# Substitutions in a minibinder against type III pantothenate kinase

The target was the type III pantothenate kinase of Dechloromonas aromatica, an enzyme of coenzyme A biosynthesis. The site comprised several loops and parts of neighbouring helices and strands, offering both nonpolar and charged side chains.

Target sequence: MIVCLDSGNTRIKWGVHDGVKWLAQGAVAHAEVGALSRLVAEWPLPEKVMLANVAGVEAGSRIREQLAAWAPVFHEVRPELRRCGVTNLYKSPERLGVDRWCALLGARSLVDSATVVVMAGTATTIDTLDADGNFLGGVIMPGIGLMLRSLAHGTAALPFADGEYATYPRCTDDAIVTGVIDAQAGAIERIFSRLDDPAASCLLSGGYAEQIAVHLVVRHRLADNLPLEGLRHLALKS

Starting binder, 75 residues: VEKFDVEELLNDPNFTWDDVFALDAQADELWAEYQRLRAESDGDDPEVNAAAERLGDQDYDAEFLFFVFQFRLED

Modelled complex:
Amino acid sequence: MIVCLDSGNTRIKWGVHDGVKWLAQGAVAHAEVGALSRLVAEWPLPEKVMLANVAGVEAGSRIREQLAAWAPVFHEVRPELRRCGVTNLYKSPERLGVDRWCALLGARSLVDSATVVVMAGTATTIDTLDADGNFLGGVIMPGIGLMLRSLAHGTAALPFADGEYATYPRCTDDAIVTGVIDAQAGAIERIFSRLDDPAASCLLSGGYAEQIAVHLVVRHRLADNLPLEGLRHLALKS
Amino acid sequence: VEKFDVEELLNDPNFTWDDVFALDAQADELWAEYQRLRAESDGDDPEVNAAAERLGDQDYDAEFLFFVFQFRLED
Repeated sequence: MIVCLDSGNTRIKWGVHDGVKWLAQGAVAHAEVGALSRLVAEWPLPEKVMLANVAGVEAGSRIREQLAAWAPVFHEVRPELRRCGVTNLYKSPERLGVDRWCALLGARSLVDSATVVVMAGTATTIDTLDADGNFLGGVIMPGIGLMLRSLAHGTAALPFADGEYATYPRCTDDAIVTGVIDAQAGAIERIFSRLDDPAASCLLSGGYAEQIAVHLVVRHRLADNLPLEGLRHLALKS
Repeated sequence: VEKFDVEELLNDPNFTWDDVFALDAQADELWAEYQRLRAESDGDDPEVNAAAERLGDQDYDAEFLFFVFQFRLED
């Protein structure tokens, strides 16, 4: 079995995988990193422990401390030039966020055609994989939450209280919510239209993925946690 | 009352992910306080408006710092 950890901005998401399926998954806040020691108590020594960490060196060190019994099989993932059929064409491949790298690996493990990979969280990232597995590049934009908050900054009103999506919004709250969602979905569809591939699809993950997906007119699929799928794929293929 | 300057914090080598986590936790507390005050009020209540302003400023700043740290502090 293997253990995968995705240490993101706000939470550490983890999964235990037997090579066929996820046996368990969970998440802990960074402030509650001590709860990860339960994995060592509840599970036997894994064949590998895979970590992708975007939350800084101190967060990584705390995770390693909680999993110290598994140190001999612990692997911290870094972005690479090429792995698992994905070629990283970023100018400096090592500067790609490891969460985006793992999401590309996860997407390739789930879909073998051209794919627009969307991670919808604090930021929305829209990364393009071609049919040959080349990461052609991507974009970074504020996510839904940050866009809404930016409009409410310094005011007495919260940005998304009671606003609803509408084709032609006719009040301020609906206009804001609709504009934010259309900026997200519109950017995705614009980037999708650059692929000249009838088999292309869009794969969305992250906390805001469902809110965007209901407004997409391109072929799409939700994925629960693309970085964990990437970590699993990397560990099993090694 | 705003106690921090986002640009100053981004240039502070002592400001870390742990500080961002603490700001985010404070935003959660402000959200709970705002919801409680709003539920006790009907309309244009100065106390609710003040709570909403504190929440909006803190919540935006925390999310913006998460966004910037994710992409400026990556290797």

All structures were computed, and every statement about binding is a prediction drawn from a modelled interface, not a measurement. Each design was made from the best one so far, the incumbent. The starting binder could not be placed reliably on the target.

## 1. Trp31Glu

For Trp31Glu, predicted binding remained as poor as the incumbent's. Exchanging an aromatic ring for an acid in the binder's second helix produced no credible complex, and the starting sequence was retained.

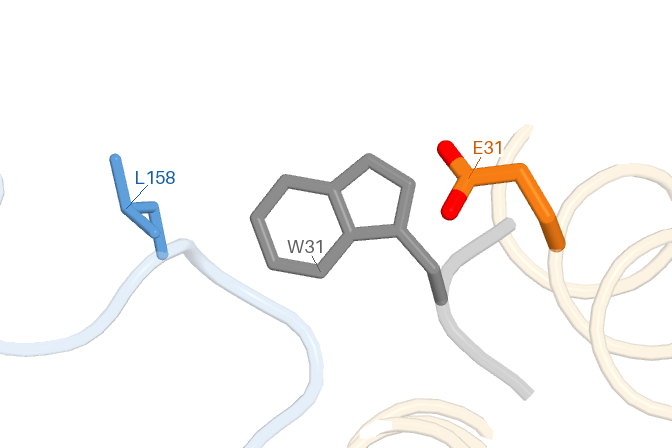
Trp31Glu with target Leu158, showing the old side chain in gray, the new in orange and the target in blue. The close-ups each come from a single predicted structure, whose polar contacts are dashed; the description keeps to bonds found in a majority of the models.

## 2. Glu2Thr + Glu29Ala + Glu53Ala

By the model's reckoning, Glu2Thr + Glu29Ala + Glu53Ala was as poor a binder as the incumbent. Removing acids from the binder's opening loop and second and third helices left its placement unresolved, and nothing was kept.

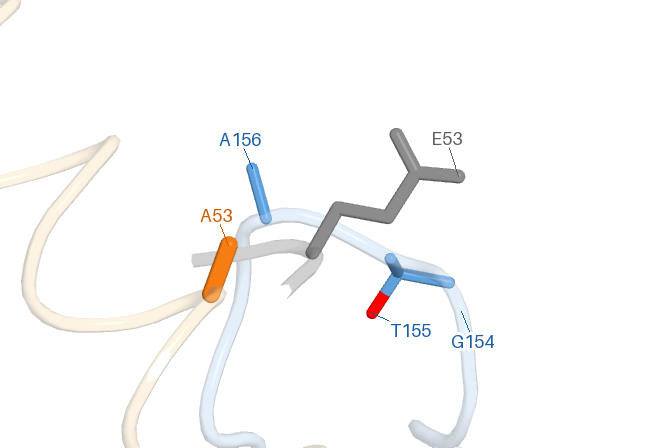
Glu53Ala with target Gly154, Thr155 and Ala156.

## 3. Phe21Trp + Asp59Ser

Predicted affinity increased following Phe21Trp + Asp59Ser, and this design became the incumbent. A defined complex emerged, in which Trp21 of the binder's second helix lay against target His30 and Ala55 and hydrogen-bonded to the backbone of target Asn9. Ser59, in the third helix, rested against target Arg149. Tryptophan offers a larger ring and a hydrogen-bond donor that phenylalanine lacks, which may have helped, but neither substitution was tested alone.

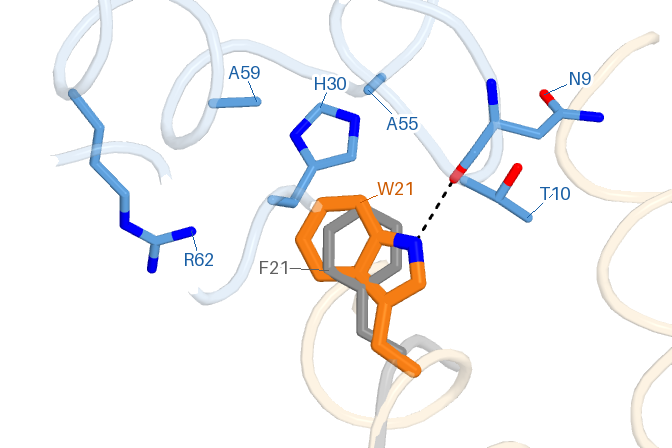
Phe21Trp with target residues including Asn9, His30 and Ala55.

## 4. Gln26Glu + Ser59Asp + Glu63Asp

For Gln26Glu + Ser59Asp + Glu63Asp, predicted binding weakened, and the incumbent stood. Binder Gln26 had made no consistent contact, whereas Ser59 had touched target Arg149 and Glu63 had met target Thr122, Leu146 and Arg149. Afterwards the complex was no longer well defined. The restored acid at position 59 was a plausible cause, though not an isolated one.

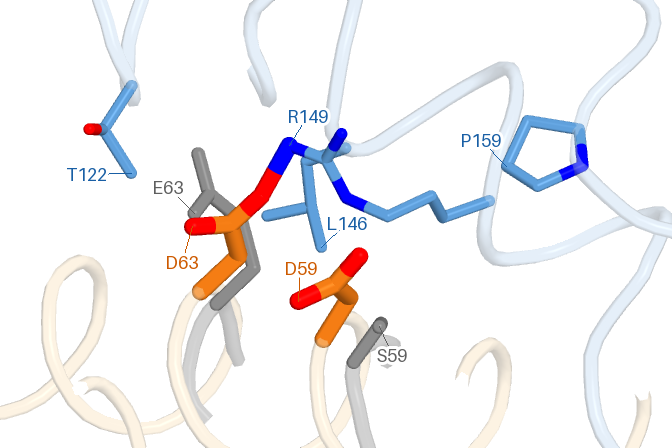
Glu63Asp and Ser59Asp with target Thr122, Leu146, Arg149 and Pro159.

## 5. Leu55Tyr + Gly56Lys + Asp75Gln

The model judged Leu55Tyr + Gly56Lys + Asp75Gln a far stronger binder, and all three substitutions were carried forward. Two previously idle third-helix positions became engaged, Tyr55 against target Phe160 and Lys56 against target Ala152. The binder's terminal residue, which had leaned on target Arg95, now hydrogen-bonded to it through its backbone. Hydrogen bonds also appeared from binder Ser59 to target Arg149 and from binder Glu74 to target Tyr90. The larger helix side chains probably extended the interface, although the credit could not be divided.

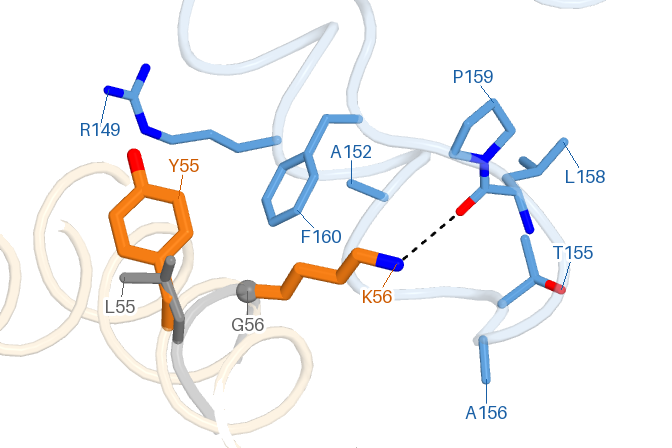
Gly56Lys and Leu55Tyr with target residues including Ala152, Thr155 and Phe160.

## 6. Val48Thr + Glu53Gln

Computed affinity fell sharply following Val48Thr + Glu53Gln, and both were discarded. In the binder's third helix, Val48 had lacked a lasting contact and Glu53 had only grazed target Ala156, yet the variant could not be positioned with confidence. The contacts did not explain this loss.

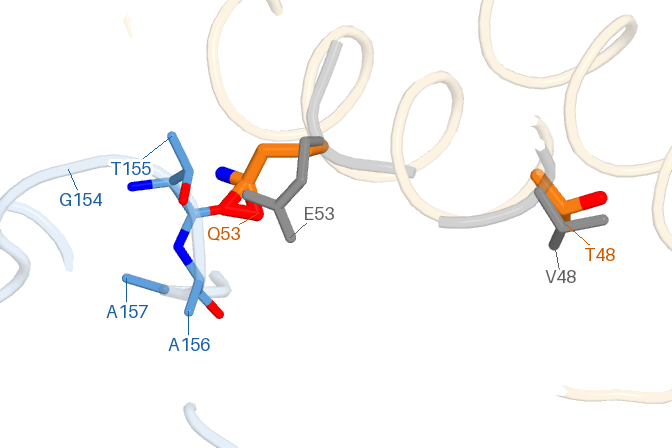
Glu53Gln and Val48Thr with target Gly154 to Ala157, the old binder superposed on the new pose.

## 7. Trp17Leu + Glu53Val + Gln70Val

For Trp17Leu + Glu53Val + Gln70Val, predicted binding was about unchanged, and the incumbent remained. Leu17, in the binder's second helix, still touched target Ala55 but lost tryptophan's hydrogen bond to it and its contact with target Asn9. Binder Val70 traded a hydrogen bond to Asn9 for contact with target Ala123, while Val53 settled against target Gly154 to Ala156. New packing may have offset the lost polar interactions.

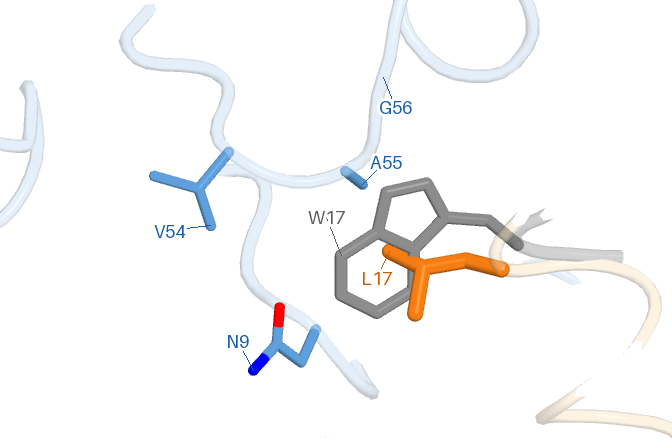
Trp17Leu with target Asn9, Val54, Ala55 and Gly56.

## 8. Asp57His

By the model's estimate, Asp57His bound about as well as the incumbent, and it was not adopted. This third-helix position lost its hydrogen bond to target His153, while binder Trp31 and Tyr34 gained contact with target Leu158. The bond therefore seemed dispensable, or readily compensated.

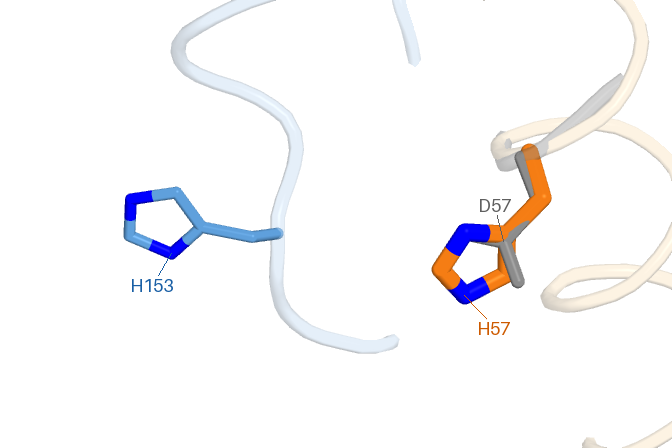
Asp57His with target His153.

## 9. Trp17Leu + Phe67Tyr + Gln70Tyr

Expected affinity dropped steeply following Trp17Leu + Phe67Tyr + Gln70Tyr, and the design was rejected. No reliable complex remained. Binder Phe67 had occupied a hydrophobic patch formed by target Ala123, Ile140, Met141, Pro142 and Leu146, and Gln70 had hydrogen-bonded to target Asn9. Because Leu17 had been tolerated in design 7, suspicion fell on the tyrosines, which may have buried a hydroxyl at position 67 or crowded position 70.

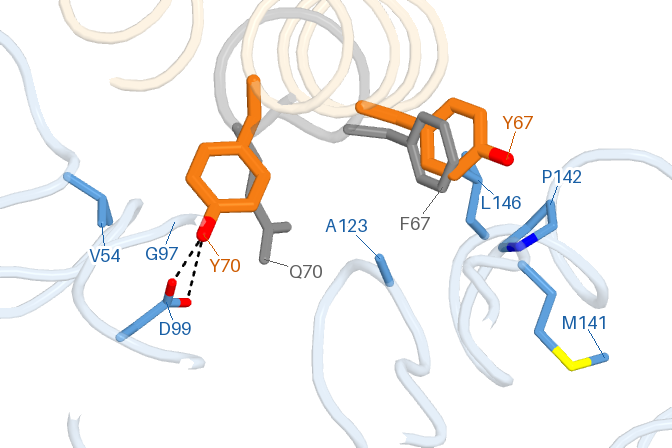
Phe67Tyr and Gln70Tyr with target residues including Ala123, Met141, Pro142 and Leu146.

## 10. Lys3Asn + Asp57Tyr + Glu74Ile

With Lys3Asn + Asp57Tyr + Glu74Ile, predicted binding weakened, leaving the incumbent in place. Binder position 3 made no stable contact in either form, and Tyr57 touched target His153 without the former hydrogen bond. In the binder's tail, Ile74 kept a backbone hydrogen bond with target Gly97 but lost glutamate's salt bridge to target Arg100 and hydrogen bond to target Tyr90. Removing that carboxylate was the likeliest cost.

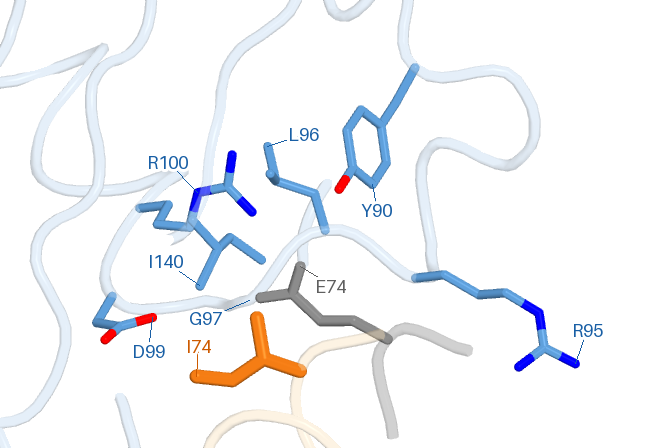
Glu74Ile with target residues including Tyr90, Gly97 and Arg100.

## 11. Trp31Leu

The model rated Trp31Leu roughly as good a binder as the incumbent, which was retained. Neither side chain engaged the target consistently from this second-helix position, and contacts elsewhere were both gained and lost. The large ring appeared unnecessary here.

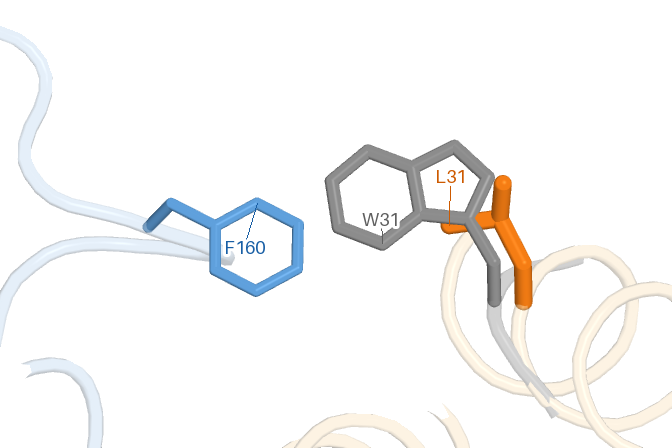
Trp31Leu with target Phe160.

## 12. Arg54Ile + Ser59Glu + Leu73Gly

Modelled affinity decreased following Arg54Ile + Ser59Glu + Leu73Gly, and none was kept. Binder position 54 remained unengaged, and Gly73 made a backbone hydrogen bond to target Arg95, which leucine had only brushed. Binder Glu59 touched target Arg149 but, despite the opposite charge, formed no salt bridge to replace serine's hydrogen bond. This echoed design 4, although glycine might also have loosened the binder's tail.

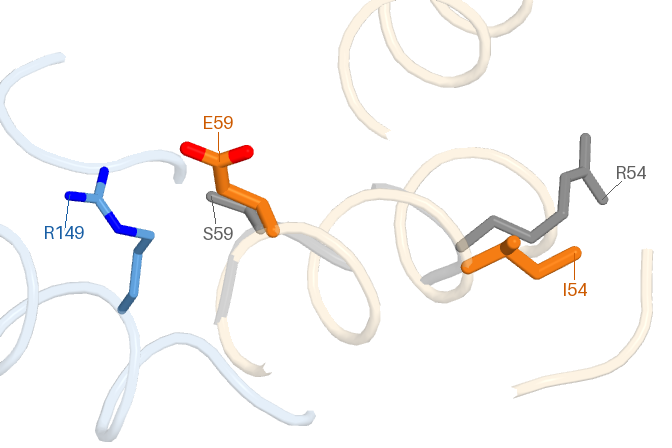
Ser59Glu and Arg54Ile with target Arg149.

## 13. Ala52Leu + Lys56Leu

For Ala52Leu + Lys56Leu, predicted binding was essentially unchanged, and the incumbent stayed. Binder Leu52, like alanine, found no steady partner, while position 56 shifted from target Ala152 to Phe160. A positive charge there thus seemed inessential.

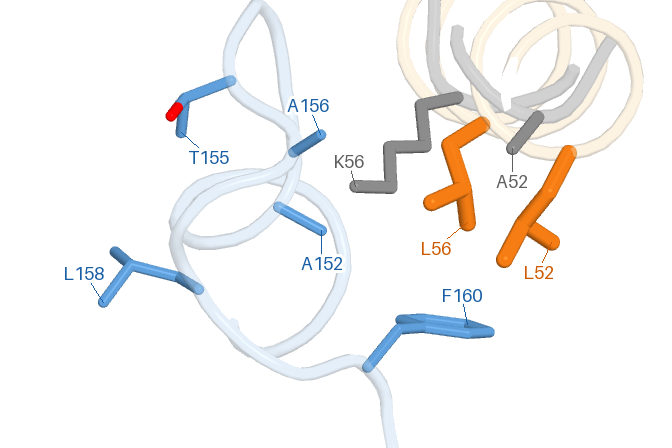
Lys56Leu and Ala52Leu with target residues including Ala152 and Phe160.

## 14. Glu63Asp + Phe66Lys

As modelled, Glu63Asp + Phe66Lys bound about as well as the incumbent and did not replace it. The shorter Asp63 formed a salt bridge with target Arg149 but no longer reached target Thr122. Lys66, also in the binder's third helix, hydrogen-bonded to target Thr10, where phenylalanine had covered Asn9 and Thr10. Hydrogen bonds lost by binder Trp17 and Glu74 may have cancelled these gains.

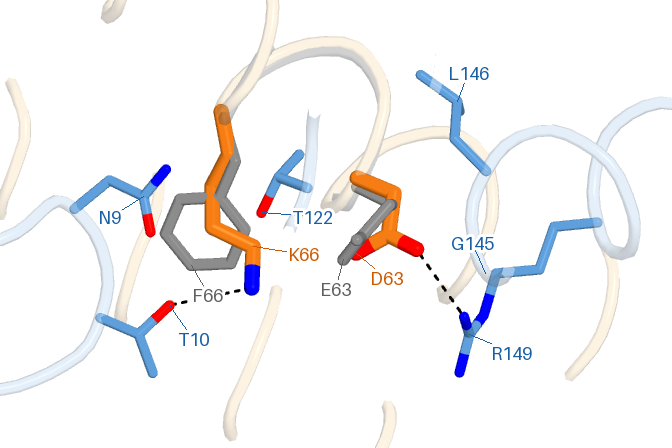
Glu63Asp and Phe66Lys with target residues including Thr10, Thr122 and Arg149.

## 15. Phe66Lys

Predicted affinity increased slightly following Phe66Lys alone, making this the incumbent. The lysine only skimmed target Asn9, Thr10 and Thr122, and binder Trp17 lost its hydrogen bond to target Ala55, so the contacts did not account for the gain. Comparison with design 14 suggested that Asp63 had added no benefit despite its salt bridge.

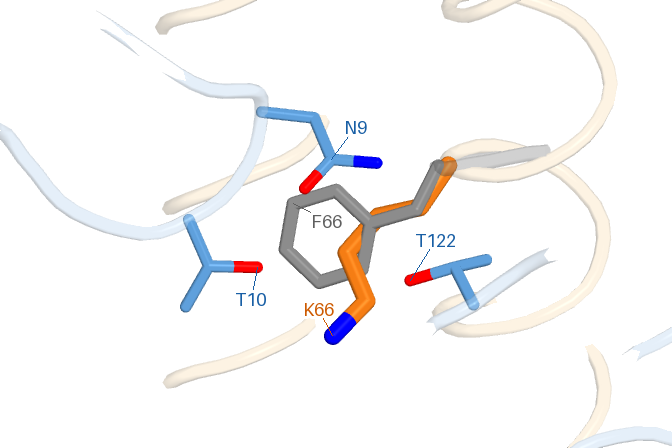
Phe66Lys with target Asn9, Thr10 and Thr122.

## 16. Phe67Met

For Phe67Met, computed binding was about unchanged, and phenylalanine was retained. Methionine kept contact with target Ala123 and Leu146 but not with Thr122 or Ile140 to Pro142, while binder Glu63 gained a hydrogen bond to Thr122. A flexible nonpolar side chain apparently sufficed for this patch.

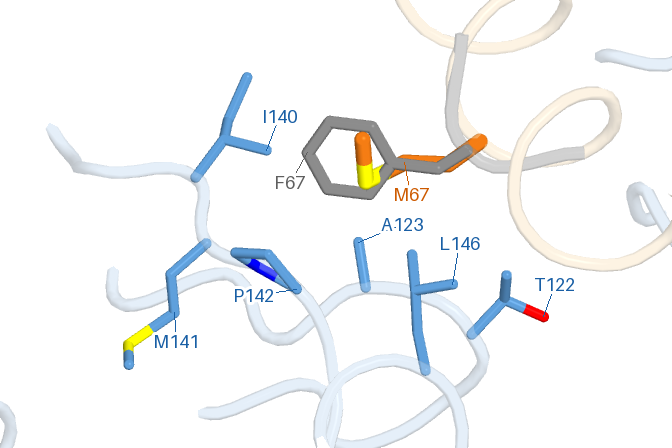
Phe67Met with target residues including Ala123, Ile140 and Leu146.

## 17. Trp17His + Glu63Ser + Lys66Phe

By the model's reckoning, Trp17His + Glu63Ser + Lys66Phe was a weaker binder, and it was set aside. Binder His17 hydrogen-bonded to target Asn9, Val54 and Ala55 but lost tryptophan's packing against Asn9. Binder Ser63 hydrogen-bonded to target Arg149 but gave up Thr122 and Leu146. Phe66 returned to target Asn9 and Thr10, undoing the previous slight gain, and binder Gln70 lost its bond to Asn9. The added hydrogen bonds seemingly could not repay these losses.

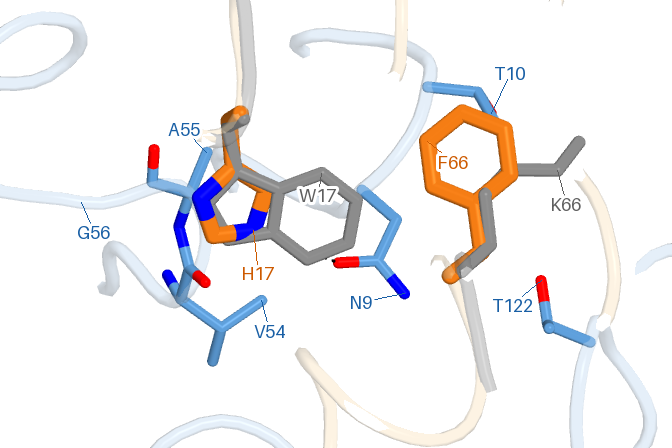
Trp17His and Lys66Phe with target residues including Asn9, Thr10, Val54 and Ala55.

## The final design and the target's preferences

The best design was design 15, carrying Phe21Trp + Leu55Tyr + Gly56Lys + Asp59Ser + Phe66Lys + Asp75Gln. It was predicted to bind far better than the start, with moderate confidence in its interface.

Final sequence: VEKFDVEELLNDPNFTWDDVWALDAQADELWAEYQRLRAESDGDDPEVNAAAERYKDQSYDAEFLKFVFQFRLEQ

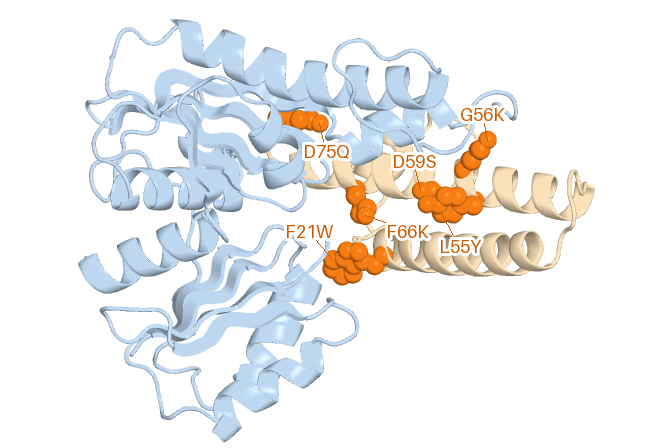
The final complex, with the target pale blue, the binder pale orange and the substituted side chains as orange spheres.

In the binder's second helix, the predictions favoured Trp21, beside Trp17, against target Asn9 and Ala55, with Asp18 paired to target Arg62. Along the third helix, they favoured broad packing: Tyr55 on target Phe160, lysine or leucine at 56, Tyr60 and Glu63 around target Leu146 and Arg149, and phenylalanine or methionine at 67, beside Phe71, on the target's hydrophobic strands. They also favoured a small polar serine at 59, an acid at 74 facing target Arg100 and, slightly, lysine at 66.

Designs with an acid at 59, tyrosines at 67 and 70, isoleucine at 74, smaller polar residues at both 17 and 63, or Val48Thr + Glu53Gln were predicted to bind less well. These warnings all came from combined substitutions, so no single residue could be blamed with certainty.